# Fitting a Helical Minibinder to a Caldivirga BFN Domain

A tryptophan, the bulkiest of the amino acids, sits on a strand of our target, a BFN domain-containing protein from Caldivirga. Around it lie tyrosines, a few loops and a helical stretch near the end of the chain. Our binder is a helical miniprotein of 67 residues. Every structure and binding outcome we discuss comes from computation, and none from measurement.

Here is the target: MPNQETTKDYLEAVVEGVYVTSTGAEAVMLLSTEEWGDFVLPIWIGMAEALSIQKAMGQTDFPRPLTHDLLVDILERLNATIEKVTIDALVDHTYTATIYLKDNRTGSQHYIDARPSDAVAVALRVNAPIFVANHLKQYTVSINELLGKSNQEEGEEGKSI

And here is the starting binder: HITYEELRDELIDEFLAVLKNTDDREEAEREMDEIMRDAREEYGDDFDFFEFRFLQAYAFILLILNQ

Predicted structure:
Amino acid sequence: MPNQETTKDYLEAVVEGVYVTSTGAEAVMLLSTEEWGDFVLPIWIGMAEALSIQKAMGQTDFPRPLTHDLLVDILERLNATIEKVTIDALVDHTYTATIYLKDNRTGSQHYIDARPSDAVAVALRVNAPIFVANHLKQYTVSINELLGKSNQEEGEEGKSI
Amino acid sequence: HITYEELRDELIDEFLAVLKNTDDREEAEREMDEIMRDAREEYGDDFDFFEFRFLQAYAFILLILNQ
Repeated sequence: MPNQETTKDYLEAVVEGVYVTSTGAEAVMLLSTEEWGDFVLPIWIGMAEALSIQKAMGQTDFPRPLTHDLLVDILERLNATIEKVTIDALVDHTYTATIYLKDNRTGSQHYIDARPSDAVAVALRVNAPIFVANHLKQYTVSINELLGKSNQEEGEEGKSI
Repeated sequence: HITYEELRDELIDEFLAVLKNTDDREEAEREMDEIMRDAREEYGDDFDFFEFRFLQAYAFILLILNQ
């Protein structure tokens, strides 16, 4: 069995944003769910994958050919559908993901291990839903709490609470 | 010896100081990388620094959002 998920153990997520470092060496992808409120899951990803996700989100018109476009084209030619992707676990400091692929010719289901960045990149292109395992909440952070702490450090009105 | 929580709070304070005092984005990012490198050199045998990468991600996001 490819995983032990149930629908209540996974939450539908959206890409809150993708932010590339000034050096272009790395980027951070933020995933959010309604259930986590203002908490987001940050995942460090590679530059090529970040550009691919940004292009799929309409945030760049960078003309460089993208591997994920080719992969989706190949799946369509083989009459296969990405039904969903899941971000499953953090194992040995690496986030893991699964692409749920259906072969429309036979009805067969395939479960493809993937990096979160690749899974998200293809999901966005075909408008497949993205899910995150609920247990990954332990790795989330509140952007609003971080912004509140930064403002207190700079506070012009340093009123103690 | 320093606890996990004490190191975490120290790293947060150092990242926030970079955000407050360094206007140039590229320089701020380099300073944050140096903070992490220095902490790994001093405490890397005591703690798993993977968890502190979340703090660096948070500081980086704050740097971007405050631009």

The model cannot place this binder on the target with confidence. We take it as our working design, and we compare each variant with whichever design holds that role at the time.

## The binder's third helix

We begin with glutamine in place of Asp48, leucine in place of Ala57 and alanine in place of Ile64. Modeling suggests that the binder loses affinity. The first mutation is in a loop and the others in helix 3, but with neither design reliably docked, we have no contacts to interpret. We keep the start.

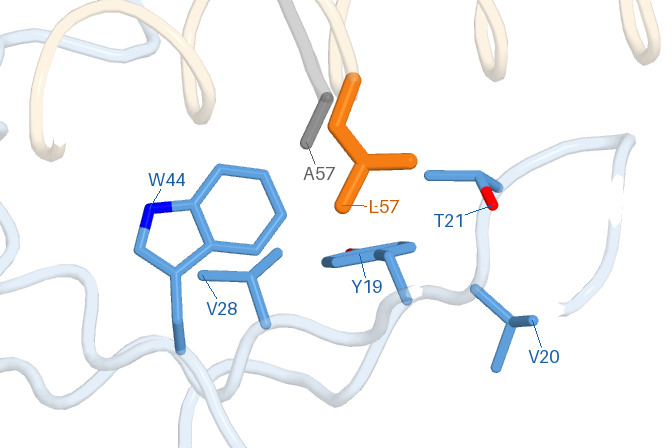
Leucine in place of Ala57 near target Tyr19, Val28 and Trp44, with the old binder laid onto the new pose, the old side chain gray, the new one orange and target residues blue. The close-ups each come from a single predicted structure, whose polar contacts are dashed; the discussion ignores those that don't recur across predictions.

In the variant with tyrosine in place of Phe50, valine in place of Ala57 and leucine in place of Phe60, predicted binding is weaker. All lie in helix 3, and the placement remains too uncertain to blame any one. We set them aside.

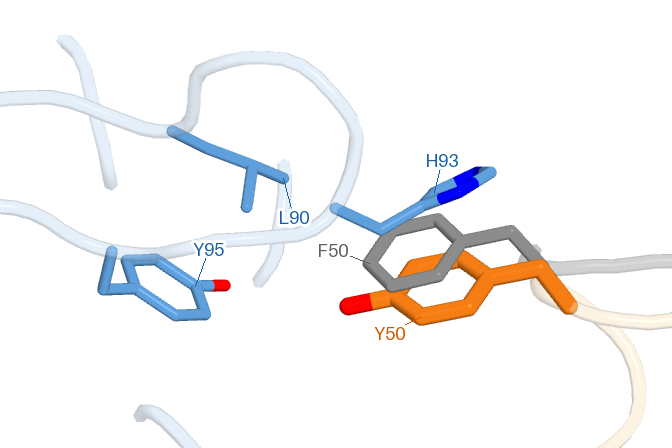
Tyrosine in place of Phe50, with target Leu90, His93 and Tyr95.

If we put tryptophan in place of Arg53, binding would probably be compromised. A positive charge on helix 3 gives way to a large ring, still without a dependable pose, so arginine stays.

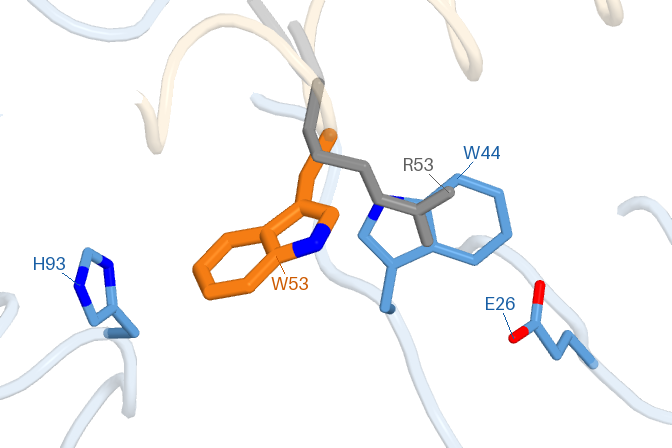
Tryptophan in place of Arg53, with target Glu26, Trp44 and His93.

With asparagine in place of the binder's Glu26, in helix 2, and tyrosine in place of Arg53, predicted binding is reduced. Again there is no trustworthy interface to tell us why, and we keep neither.

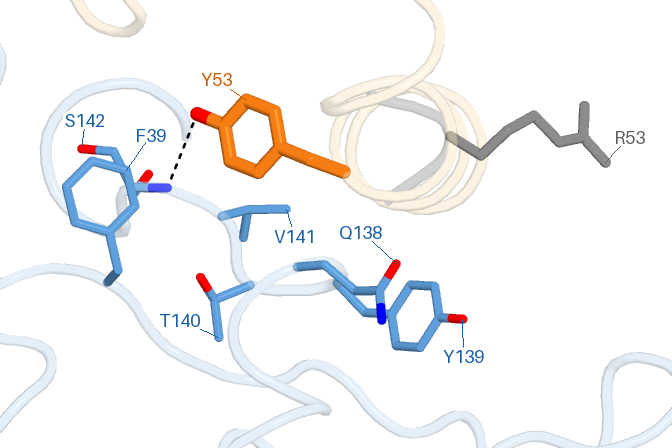
Tyrosine in place of Arg53 near target Phe39, Tyr139 and Val141, with the old binder laid onto the new pose.

For this binder, histidine in place of Phe54 is predicted to help binding greatly. A well-defined pose appears, with His54 of helix 3 resting against target Tyr139 and hydrogen bonding to its backbone. Histidine keeps a flat ring but adds nitrogens that can make such a bond, which plausibly fixes the helix in position. This becomes our working design.

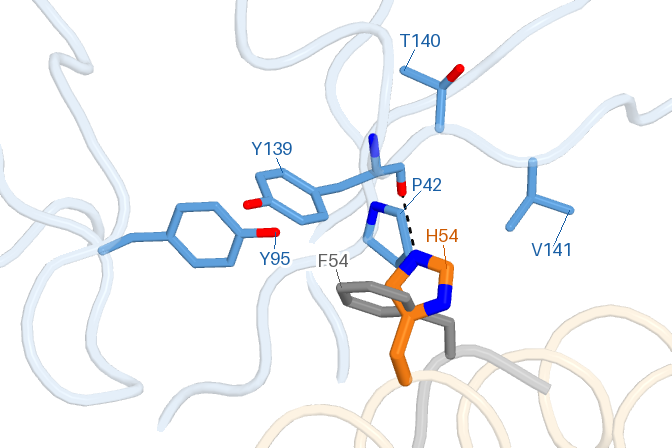
Histidine in place of Phe54, with target Pro42, Tyr95 and Tyr139.

## Around the target's Trp44 and Ser22

Modeling suggests that, with isoleucine in place of Arg53, the binder loses much of its affinity. In the working design, Arg53 forms a salt bridge with target Glu26 and lies against target Trp44, with a backbone hydrogen bond to that residue too. Isoleucine has neither the charge nor the reach, and the pose becomes uncertain. We keep arginine.

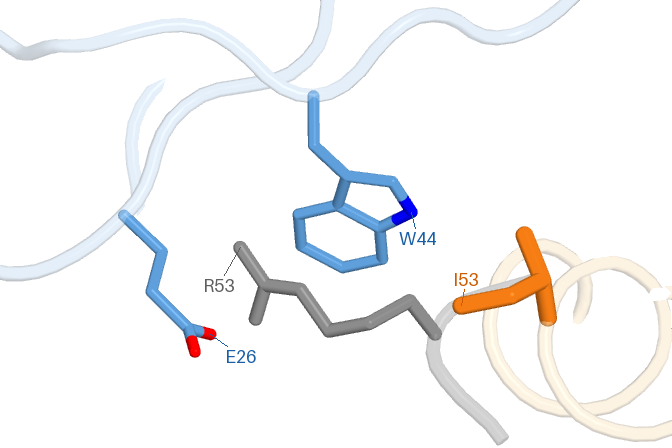
Isoleucine in place of Arg53, with target Glu26 and Trp44.

In the variant with glutamine in place of Glu29 and aspartate in place of Phe60, predicted binding is far weaker. Glu29, on helix 2, touches target Thr21 and hydrogen bonds to the side chain and backbone of Ser22, while Phe60 covers target Thr21 and Trp44. The variant docks differently: Gln29 has no lasting contact, and Asp60 takes over the Ser22 bonds but leaves Trp44. Those bonds seem a poor substitute for aromatic packing, though we cannot separate the two mutations. We drop both.

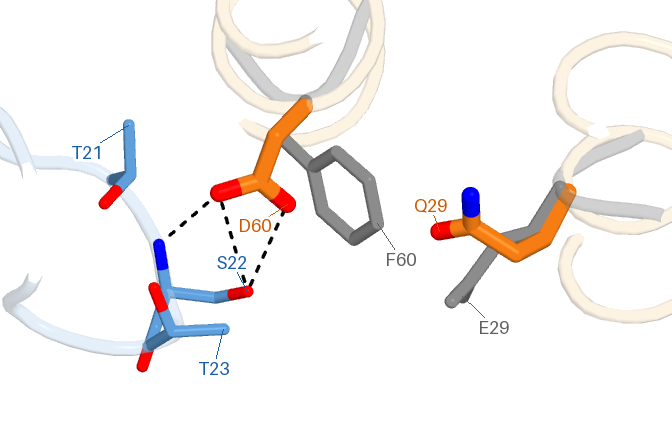
Aspartate in place of Phe60 and glutamine in place of Glu29 near target Thr21, Ser22 and Thr23, with the old binder laid onto the new pose.

If we put phenylalanine in place of Arg53, binding would probably be badly compromised. A ring might stack on target Trp44, but it cannot form the salt bridge to target Glu26, and the model no longer settles on a pose. Every replacement we have seen here removes the positive charge, suggesting that bulk alone is insufficient. Arginine stays.

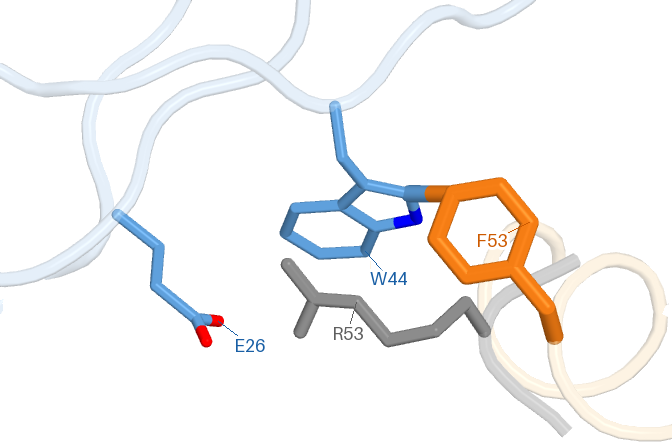
Phenylalanine in place of Arg53, with target Glu26 and Trp44.

## The rim of the interface

With methionine in place of Phe47, predicted binding is enhanced. This loop position makes no steady contact with the target in either form, though the binder's Phe60 now also reaches target Val20. The more flexible side chain may let helix 3 settle differently, but that is conjecture. We carry Met47 forward.

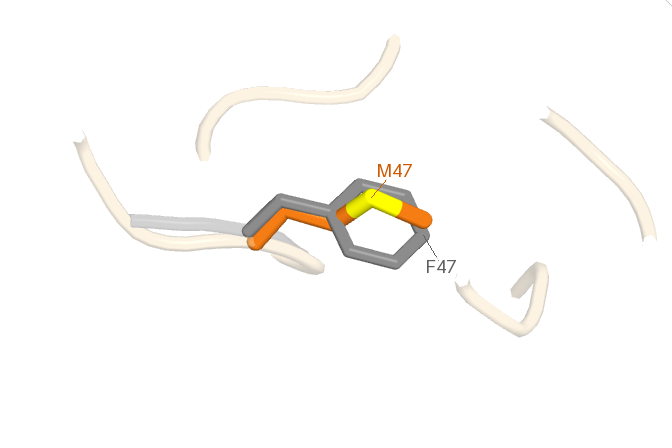
Methionine in place of Phe47, with no target residue close enough to draw.

For this binder, methionine in place of Leu16 together with glutamine in place of Lys20 is predicted to hinder binding severely. Both are on helix 1. Met16 meets target Lys149, Ser150 and Glu153 just as leucine does. Lys20 grazes target Glu153 and Glu154, and Gln20 only Glu154. Losing a positive charge near those acids may matter, but such small contact changes hardly explain the drop. We keep neither.

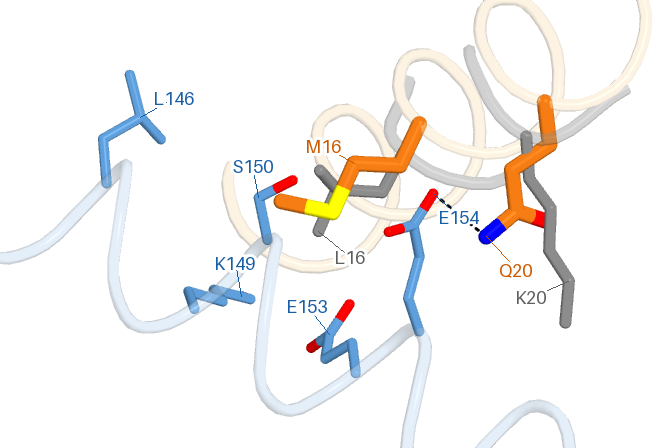
Methionine in place of Leu16 and glutamine in place of Lys20, with target Lys149, Ser150, Glu153 and Glu154.

## Beside the target's Tyr19

Modeling suggests that, with glutamine in place of Arg25, the binder loses a great deal of affinity. This helix 2 position goes from brushing target Val20 to brushing Tyr19. The binder's Glu29 gains packing and a hydrogen bond with Tyr19, and its Asp13 pairs with target Lys149. However, Phe60 leaves target Val20 and Asp48 leaves target His93. Arginine may help hold the overall arrangement, and we retain it.

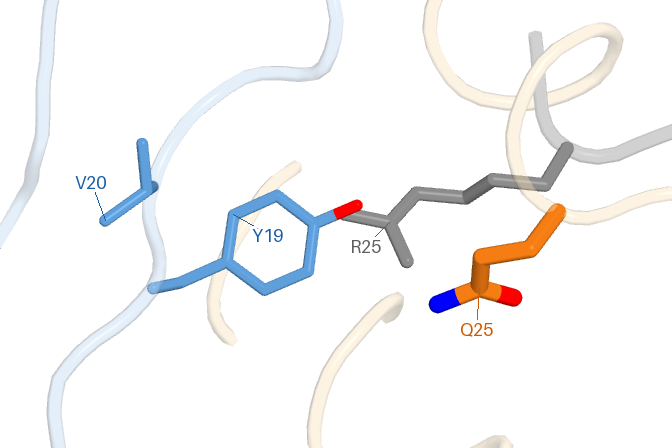
Glutamine in place of Arg25, with target Tyr19 and Val20.

In the variant with threonine in place of Ile64, predicted binding is far weaker. Ile64, late in helix 3, leans on the ring of target Tyr19. Threonine is similarly branched but smaller and polar, and with it the model loses confidence in the pose. We infer that this spot needs a substantial nonpolar side chain, and we keep isoleucine.

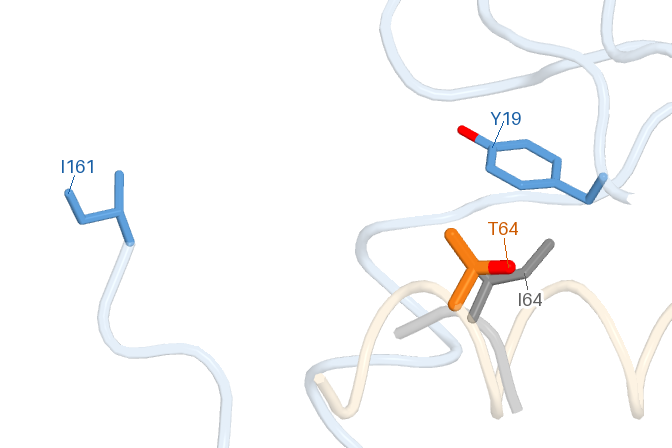
Threonine in place of Ile64, with target Tyr19 and Ile161.

If we put lysine in place of Arg25 and valine in place of Ile61, binding would probably be severely compromised. Lys25 moves from target Val20 onto Tyr19, and the shorter Val61 keeps target Leu30 and Leu146 but loses Val141. The binder shifts, gaining contacts with target Tyr19 and Leu30 while giving up others with Val20, His93 and Glu153. This partly echoes glutamine at position 25, but either mutation could be responsible. We discard the pair.

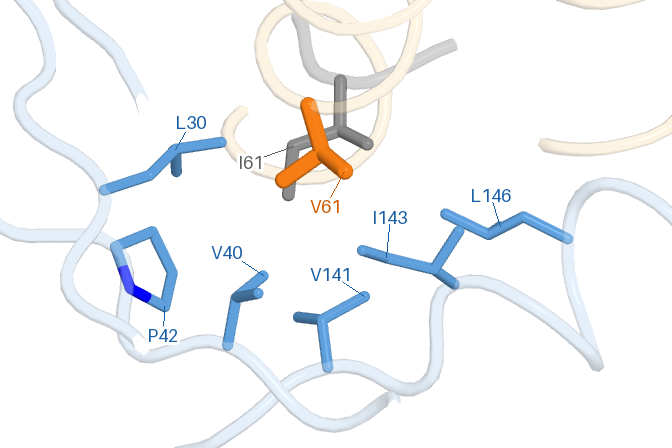
Valine in place of Ile61, with target Leu30, Val141 and Leu146.

## The two ends of helix 3

With isoleucine in place of Phe50, predicted binding is sharply reduced. Phe50 nestles among target Leu90, His93, Tyr95 and Tyr139, whereas isoleucine reaches only Leu90 and His93. The binder's Asp48 also loses His93, and a new salt bridge from its Arg8 to target Glu145 does not compensate. A broad ring seems necessary to reach the tyrosines, so phenylalanine stays.

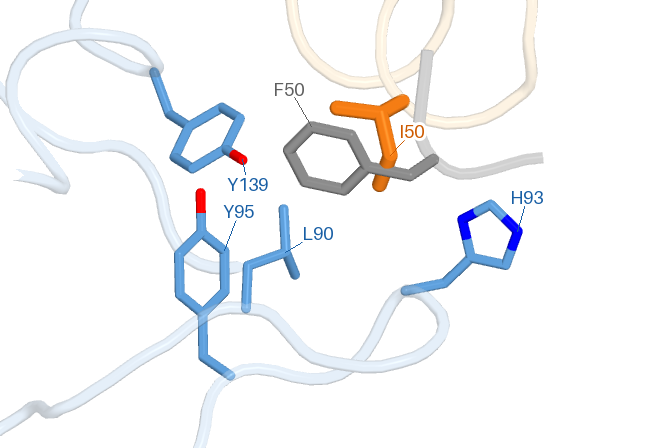
Isoleucine in place of Phe50, with target Leu90, His93, Tyr95 and Tyr139.

For this binder, glutamate in place of Asn66 is predicted to hinder binding greatly. Asn66 only skims target Glu154 and Lys159. Glu66 gains a hydrogen bond to target Ser150 but brings its negative charge close to Glu154, and the repulsion probably outweighs the bond. We keep asparagine.

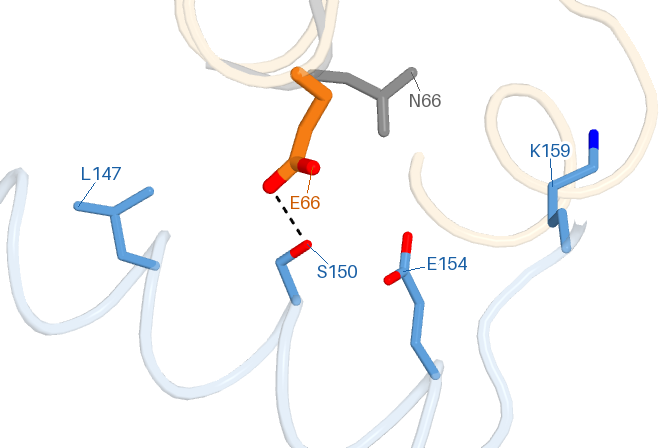
Glutamate in place of Asn66, with target Ser150, Glu154 and Lys159.

Modeling suggests that, with phenylalanine in place of Gln56, valine in place of Ile64 and tryptophan in place of Leu65, the binder loses much of its affinity. The original residues touch target Trp44, Tyr19, and Ile143 with Leu147, respectively. The variant has no reliable placement. The new rings may crowd the interface, or valine may fall short of Tyr19, and we cannot tell which. None is retained.

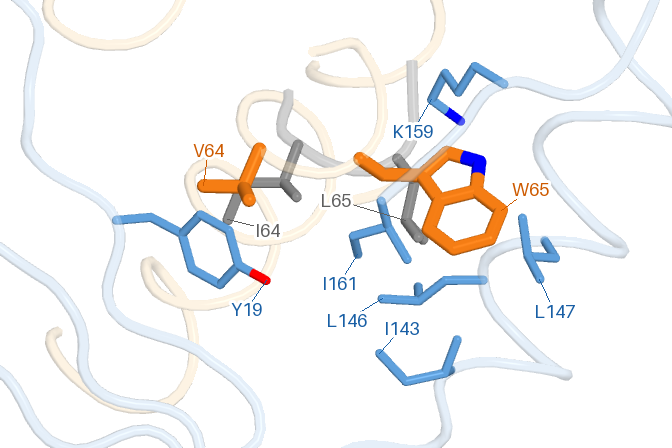
Tryptophan in place of Leu65 and valine in place of Ile64 near target Tyr19, Ile143 and Leu147, with the variant laid onto the earlier design's pose.

In the variant with asparagine in place of Asp48 and isoleucine in place of Leu65, predicted binding is stronger. Asn48 still lies against target His93, now without a charge. Ile65 keeps target Ile143 and Leu147 and adds Leu146. Meanwhile the binder's Asn66 hydrogen bonds to target Ser150, and its Asp13 no longer sits close to the like-charged target Glu153. We cannot divide the credit, and both mutations enter the working design.

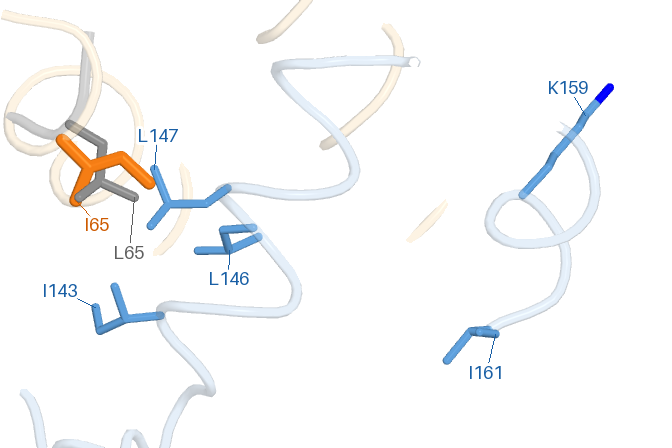
Isoleucine in place of Leu65, with target Ile143, Leu146 and Leu147.

## Along the middle of helix 3

If we put glutamate in place of Gln56, binding would probably be about the same. Both side chains rest against target Trp44, so their shared shape seems to count for more than their charge. We stay with glutamine.

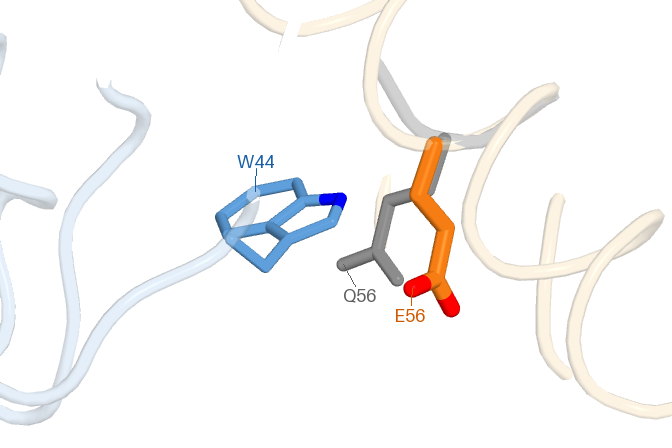
Glutamate in place of Gln56, with target Trp44.

With valine in place of Tyr58, leucine in place of Ala59 and leucine in place of Ile65, predicted binding is enhanced. Val58 meets target Val141 and Leu146 as tyrosine does, Leu59 stays clear of the target like alanine, and Leu65 keeps isoleucine's partners. The differences lie elsewhere. The binder's Arg8 and Asp9 form salt bridges with target Glu145 and Lys149, respectively, although Asp9 also nears Glu145 and Ile61 loses target Val141. The helices may settle a little differently, but no single mutation can take the credit. We adopt all three.

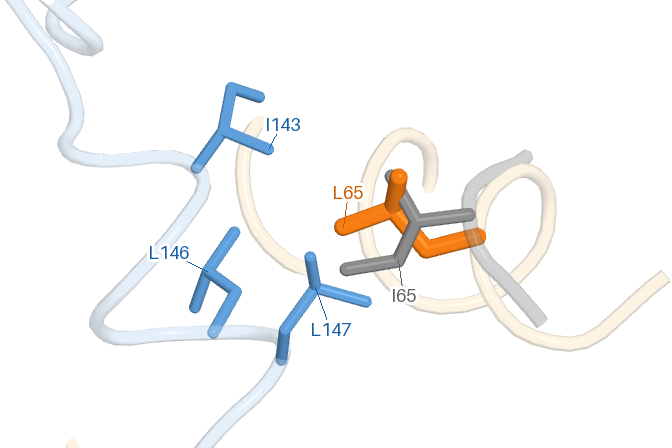
Leucine in place of Ile65, with target Ile143, Leu146 and Leu147.

## What this target asks of a binder

That variant is our best design overall: HITYEELRDELIDEFLAVLKNTDDREEAEREMDEIMRDAREEYGDDMNFFEFRHLQAVLFILLILNQ

It differs from the start at Met47, Asn48, His54, Val58 and Leu59. Its interface is modeled with confidence, and its predicted binding is far better.

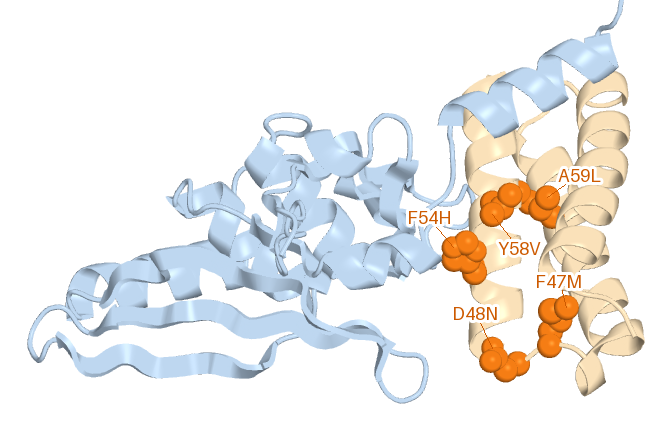
The whole final complex, with the target pale blue, the binder pale orange and the side chains that differ from the start as orange spheres.

The predictions favor a binder whose third helix carries the interface. Position 54 wants histidine, able to hydrogen bond to the backbone of target Tyr139. Position 53 wants arginine, spanning target Glu26 and Trp44, and position 50 an aromatic ring that reaches target Tyr95 and Tyr139. Further along, the favored face is nonpolar: Phe60 by target Trp44 and Val20, Ile61 by Leu30 and Leu146, Ile64 by Tyr19, and leucine or isoleucine at 65 by Ile143, Leu146 and Leu147.

At the edges, the predictions favor keeping Arg25 near target Val20 and Glu29 at target Ser22, with helix 1 offering complementary charges to target Glu145 and Lys149. Position 56 accepts glutamine or glutamate, and methionine is preferred to phenylalanine at 47 even without direct contact.

They argue against removing the charge at 53, giving up the ring at 50, making 64 smaller and polar, or placing an acid at 66 beside target Glu154. In these models, a new hydrogen bond or salt bridge seldom pays for losing the packing that seats the helix.